Scientist: The target is a type II toxin-antitoxin system HicA family toxin from Streptosporangiaceae, possibly just one domain of it: MSKGKGIMSRKEIAEIIRALTRQGFEVTMGGSGHWKVYKDGHLIGSLPATPSDDRGVRNAIAVLRRAGFIWPPTRG

The starting nanobody, numbered sequentially along its chain, is: QVQLQESGGGLVQAGGSLRLSCAASGSISSNSAMGWYRQAPGKEREFVATITRGGNTDYADSVKGRFTISRDNAKNTVYLQMNSLKPEDTAVYYCAVQYITDDDDLPYILYWGQGTQVTVSS

Modelled complex:
């Protein structure tokens, strides 16, 4: 079975977290297994470190993008 | 390499207060957060609080409203003000620094201090 089909992997979450950091967002891992994402002193959203529900993750990313997060990476 | 040194632990009566400090020596990356964890005897280490360089905080539900985390970026020092202490808060408290890595299989790591004992008597 293809590993990357439909469900965002732990690797993809890690890449998103690194991208958030490069774009000036702050991220922390707390006690819940979720990354908390901050911009300009405000909690913007959260992402699970180990996704098990693709729809919830995509909704979380959409919230981050509305706050200015550039994702997916642009071409070169 | 970062070294972490906690201080401020001790014995206190229930309802009392303590302020923990943790100084980091060495370089801390711009994307690191600092925080506190605790471990009671026979239990697993549990999250207490974190704070980012920008001052964004997160707390475990069990300490919200009673504990306040703060940091002084110029001194690379994080503090935990613990008010309204309960016997259930008795634990070794560990300072931690969270680093975001470039490793997909280990997206963050925690460096730990040696711990400071907090004992809350009834």
């Amino acid at each position: 079975m293809s590993k990357g089909k439909g469900i965002m992997s732990r690797k993809e979450i890690a890449e998103i977290i690194r991208a958030l950091t490069r774009q000036g967002f702050e991220v922390t891992m707390g006690g819940s297994g979720h990354w908390k994402v901050y911009k300009d002193g405000h909690l913007i959203g959260s992402l699970p470190a180990t996704p098990s529900d693709d729809r919830g993750v995509r909704n979380a990313i959409a919230v981050l993008r509305r706050a200015g997060f550039i994702w997916p990476p642009t071409r070169g | 390499q970062v070294q972490l040194q906690e201080s401020g632990g001790g014995l206190v009566q229930a309802g009392g207060s303590l302020r923990l400090s943790c100084a980091a020596s060495g370089s801390i990356s711009s994307n690191s957060a600092m925080g506190w964890y605790r471990q009671a005897p026979g239990k697993e280490r549990e999250f207490v609080a974190t704070i980012t360089r920008g001052g964004n905080t997160d707390y475990a539900d069990s300490v919200k409203g009673r504990f306040t985390i703060s940091r002084d970026n110029a001194k690379n020092t994080v503090y935990l003000q613990m008010n309204s202490l309960k016997p259930e808060d008795t634990a070794v408290y560990y300072c931690a620094v969270q680093y975001i890595t470039d490793d997909d299989d280990l997206p963050y790591i925690l460096y730990w201090g040696q711990g400071t004992q907090v004992t809350v008597s009834s």

Colleague: All the structures and outcomes here are computed, with each design judged at its predicted interface, and none is measured.

Scientist: What happens with D58W/Y108V, in the binder's CDR2 and CDR3?

Colleague: The pair is predicted to be very harmful, and the model cannot place the variant reliably. In the parent sequence, D58 forms a salt bridge with the target's K36, while Y108 rests against its M29 and W35. Tryptophan removes the charge and valine offers much less surface, so either could be responsible.

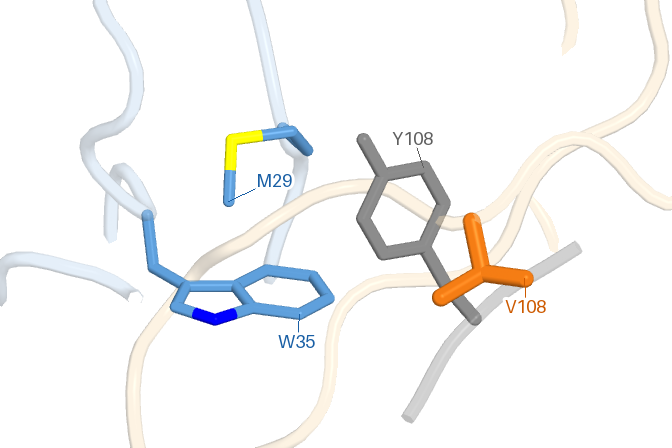
Y108V laid onto the earlier pose, with the old side chain gray, the new one orange and the target's M29 and W35 blue. These views use one predicted model apiece and draw its polar contacts as dashes; the text counts only contacts that most of the models share.

Scientist: And G54S/D104S, in the same loops?

Colleague: That is predicted to be harmless, with no real gain, so the parent sequence stays. S54 keeps glycine's backbone hydrogen bond to the target's E26 and adds another. S104 escapes aspartate's like-charge encounter with the target's E15 but gives up a salt bridge to R18. These effects may cancel.

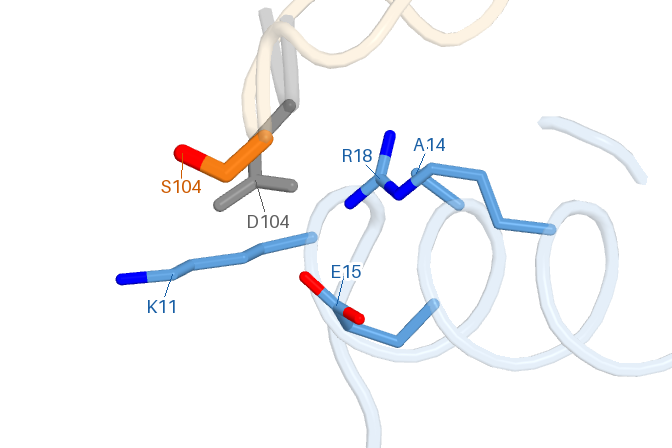
D104S beside the target's K11, A14, E15 and R18.

Scientist: What about G54Y/P107A?

Colleague: The variant is far less likely to bind, by the model, and has no dependable pose. Tyrosine adds bulk where glycine's backbone meets the target's E26. Alanine replaces a CDR3 proline that lies against the target's A14 and may stiffen the loop. Crowding and loosening are both plausible.

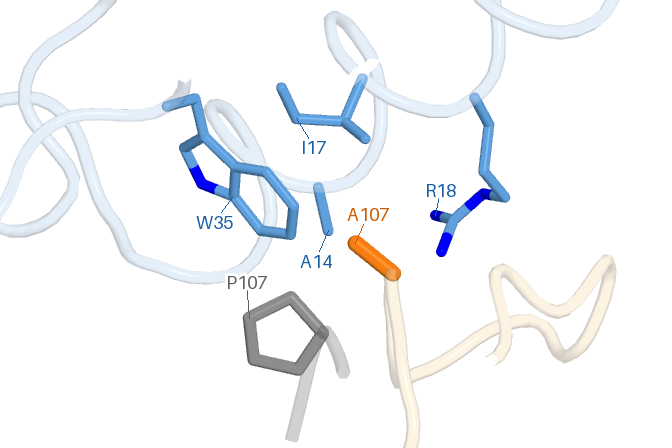
P107A with the target's A14, I17, R18 and W35.

Scientist: How does N56E/Q98L fare?

Colleague: It is predicted to be severely harmful, leaving the binding position uncertain. In CDR2, N56 hydrogen-bonds to the target's E26 and touches Y38 and G41, so glutamate could bring charge repulsion. In CDR3, Q98 bonds to the target's backbone at V27 and M29, which a leucine side chain cannot do.

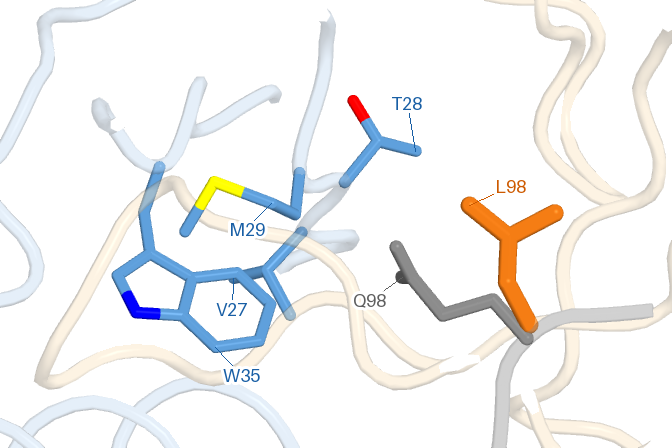
Q98L laid onto the earlier pose, near the target's V27, T28, M29 and W35.

Scientist: Suppose we take N56W with T101Q, in CDR3?

Colleague: By the model, that is much less likely to bind, and no convincing complex forms. T101 only grazes the target's R18, whereas N56 sits against E26, Y38 and G41. I suspect tryptophan fits that spot poorly, though the mutations are not separated.

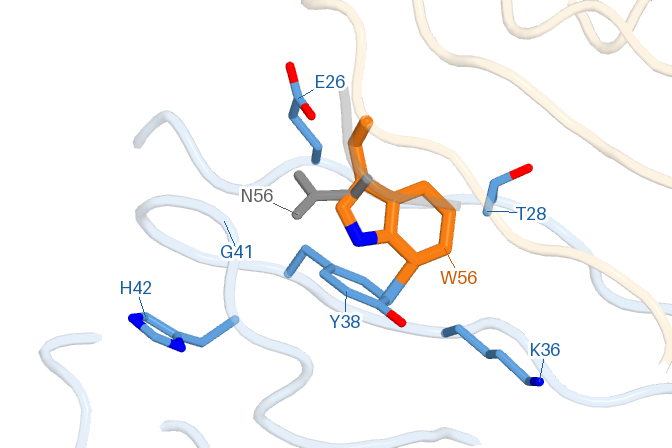
N56W among the target's E26, K36, Y38 and G41.

Scientist: What does G54R/I100L do?

Colleague: It is predicted to be harmful. R54 lies along the target's E26 and bonds to its G24 backbone. In CDR3, L100 keeps isoleucine's contacts with the target's V27 and W35 but trades I17 for T21. Elsewhere, the binder's Q98 loses its bond to V27, and framework residue F47 leaves the target's G30. With gains and losses mixed, the contacts offer no clear cause.

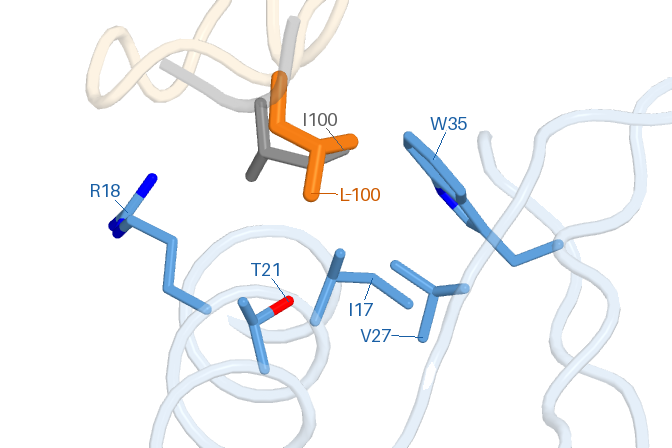
I100L beside the target's I17, T21, V27 and W35.

Scientist: And G54R with D104G?

Colleague: This one is more likely to bind, by the model, and becomes the parent sequence. R54 makes the same contacts as before. G104 gives up aspartate's salt bridge to the target's R18, but bonds to R18 through its backbone and no longer puts a negative charge near E15. Glycine's flexibility may let CDR3 settle around that arginine, although neither mutation is tested alone.

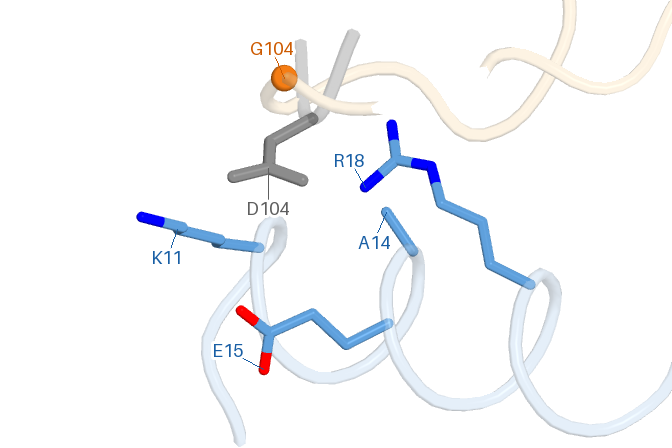
D104G with the target's K11, A14, E15 and R18.

Scientist: From there, what about N56Q/T101Y?

Colleague: The pair is predicted to be very harmful, with no trustworthy pose. Glutamine keeps the amide of N56 but lengthens its reach, perhaps spoiling the bond to the target's E26. T101 now bonds to the target's R18 through both backbone and side chain, an arrangement tyrosine could disturb.

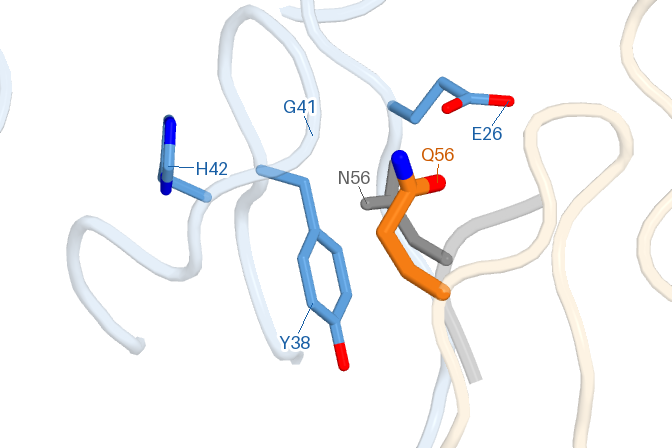
N56Q near the target's E26, Y38, G41 and H42.

Scientist: How about I100L/Y108F, both in CDR3?

Colleague: Together they are predicted to be helpful, and both are carried forward. Position 100 leaves the target's I17, V27 and W35, keeping T21 and adding R18. F108 leaves M29, keeps W35 and takes over I17 and V27. Leucine hurt in its earlier pairing, so its value seems to depend on context. Here the side chains appear to divide the hydrophobic patch better.

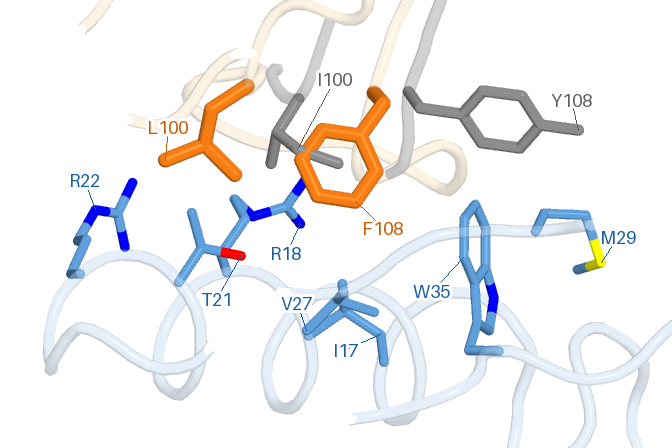
I100L and Y108F against the target's I17, R18, T21, V27 and W35.

Scientist: What comes of T52N in CDR2 with L106F in CDR3?

Colleague: The design is far less likely to bind, by the model. N52 still touches the target's E26 but lacks threonine's hydrogen bond, and the binder's R53 and R54 lose their backbone bonds to E26 too. F106 keeps leucine's backbone bond to the target's R18 and adds contact with R10. The disrupted CDR2 network looks the likelier cause.

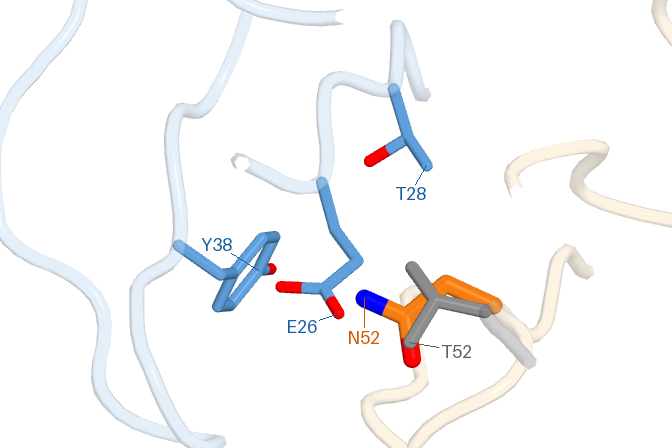
T52N beside the target's E26, T28 and Y38.

Scientist: And R54K/T101Y?

Colleague: Those mutations are predicted to be strongly harmful. Lysine keeps the positive charge and the contacts with the target's E26, but loses the bond to G24. Y101 bonds to the target's R18 through its backbone, where threonine used its hydroxyl. The changes look modest for so large a drop.

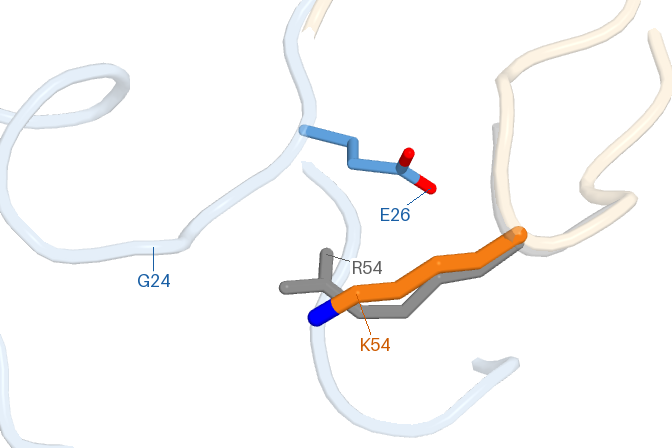
R54K with the target's G24 and E26.

Scientist: What if R54K comes with F108I?

Colleague: Again the variant is much less likely to bind, by the model. K54 misses the target's G24 as before. I108 holds only W35 of the target, dropping I17 and V27, and the binder's L100 and L106 lose contacts with R18. Isoleucine may be too small to cover the patch, but lysine could share the blame.

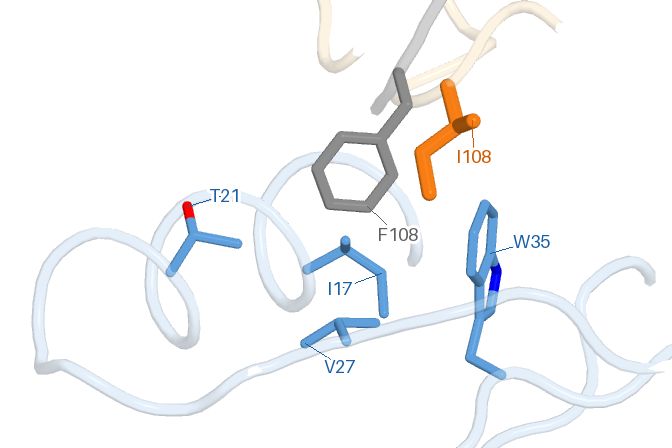
F108I near the target's I17, T21, V27 and W35.

Scientist: What about reverting both positions, with R54G/F108Y?

Colleague: That is predicted to be harmless, about level with the parent sequence, which stays. G54 retains just the backbone bond to the target's E26. Y108 covers the same patch as phenylalanine and hydrogen-bonds to the target's T21. So the G24 bond appears dispensable, at least here, and its loss is a weak explanation for the lysine results.

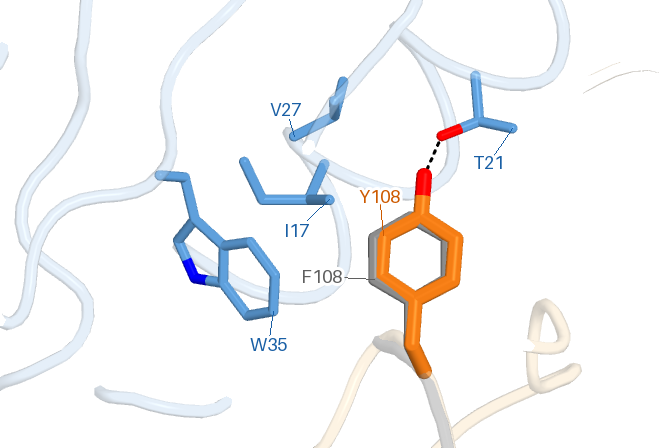
F108Y against the target's I17, T21, V27 and W35.

Scientist: How does N31T in CDR1 do with R53W in CDR2?

Colleague: The combination is predicted to be helpful and becomes the parent sequence. T31 touches the target's T21, as asparagine did, and W53 keeps arginine's backbone bond to E26. These unchanged contacts do not explain the gain or show which mutation matters.

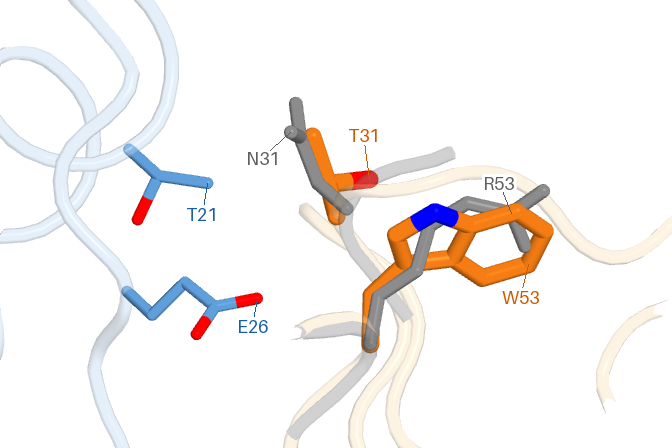
R53W and N31T with the target's T21 and E26.

Scientist: And L100I/D103Y, in CDR3?

Colleague: By the model, it is less likely to bind. Y103 preserves aspartate's backbone bond to the target's R18, though without the negative charge. I100 returns to the target's I17, V27 and W35, while the binder's F108 loses I17 and T21. Isoleucine may compete with the ring for that surface.

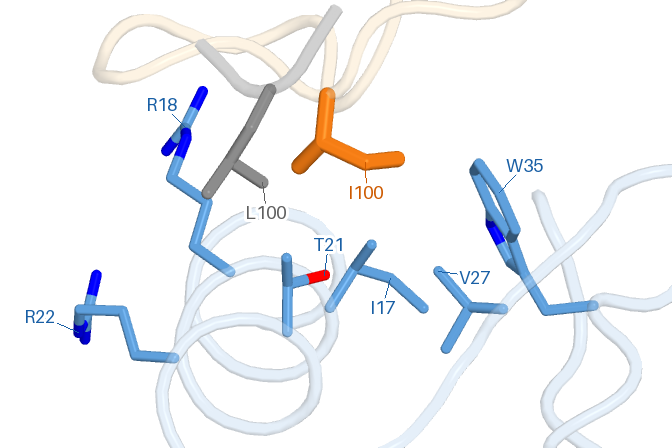
L100I among the target's I17, R18, T21, V27 and W35.

Scientist: What happens with A33Y, in CDR1, and L100F?

Colleague: They are predicted to be very harmful, and the model finds no reliable placement. A33 only brushes the target's T28, and L100 fits against its R18 and T21. Both mutations add large rings, and either might crowd the interface.

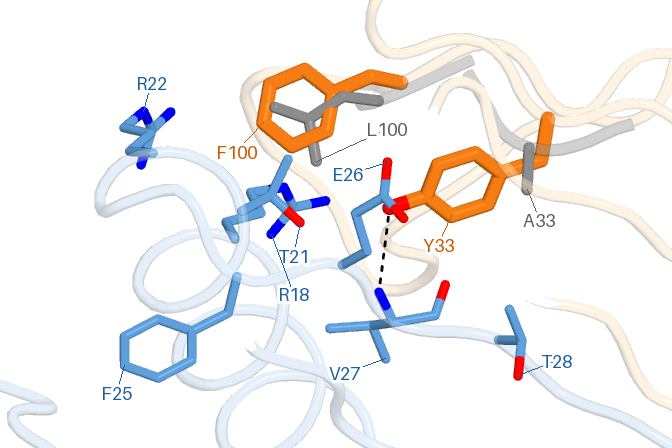
L100F and A33Y near the target's R18, T21, V27 and T28.

Scientist: And N56D/D58A, in CDR2?

Colleague: The variant is far less likely to bind, by the model, with its pose unresolved. Aspartate puts a negative charge where N56 bonded to the target's E26, while alanine removes the salt bridge to its K36. Both plausibly worsen the charge match.

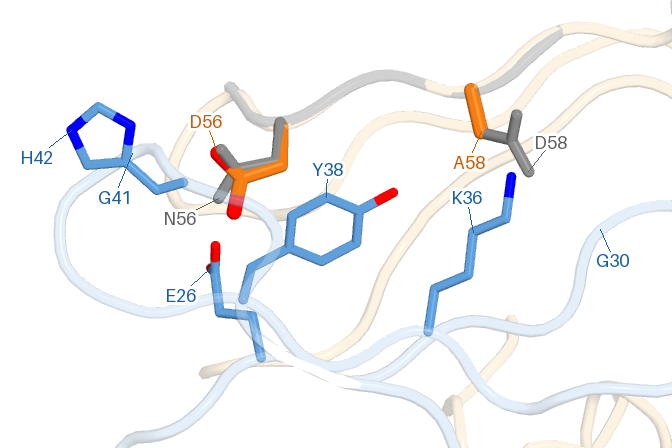
N56D and D58A laid onto the earlier pose, near the target's E26, K36, Y38 and G41.

Scientist: Which design is best overall?

Colleague: The one carrying N31T/R53W/G54R/I100L/D104G/Y108F. It has a confidently predicted interface and is far more likely to bind than the start, by the model. Its sequence is: QVQLQESGGGLVQAGGSLRLSCAASGSISSTSAMGWYRQAPGKEREFVATITWRGNTDYADSVKGRFTISRDNAKNTVYLQMNSLKPEDTAVYYCAVQYLTDDGDLPFILYWGQGTQVTVSS

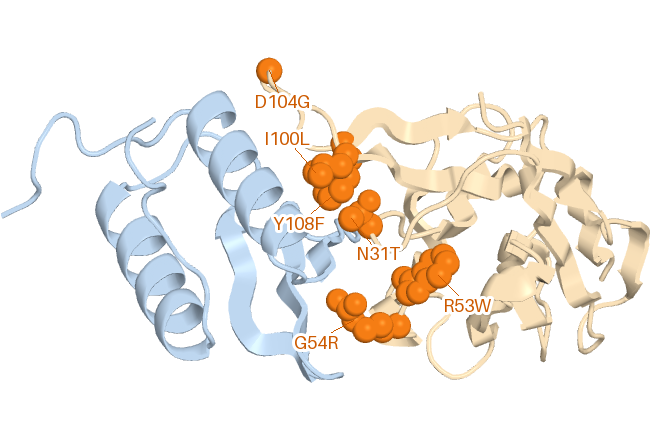
The final complex, with the target pale blue, the binder pale orange and the changed side chains as orange spheres.

Scientist: So what does this target want from a binder?

Colleague: The predictions favor a CDR2 that surrounds the target's E26 with hydrogen bonds, from T52, N56 and the backbone at 53 and 54, while D58 pairs with the target's K36. Position 54 accepts arginine, glycine or serine. T31 and W53 are favored as a pair.

In CDR3, they favor Q98 bonding to the target's backbone, and T101 plus the backbone at 103, 104 and 106 gathering around the target's R18, with glycine at 104. The target's hydrophobic I17, V27 and W35 suit phenylalanine or tyrosine at 108, with L100 alongside and P107 retained.

They disfavor replacing N56 or D58, asparagine at 52, lysine or tyrosine at 54, smaller aliphatic residues at 108, and aromatic rings at 33, 100 or 101. Every trial changes two positions, so these warnings are inferences, best supported where different pairings agree, as at 56.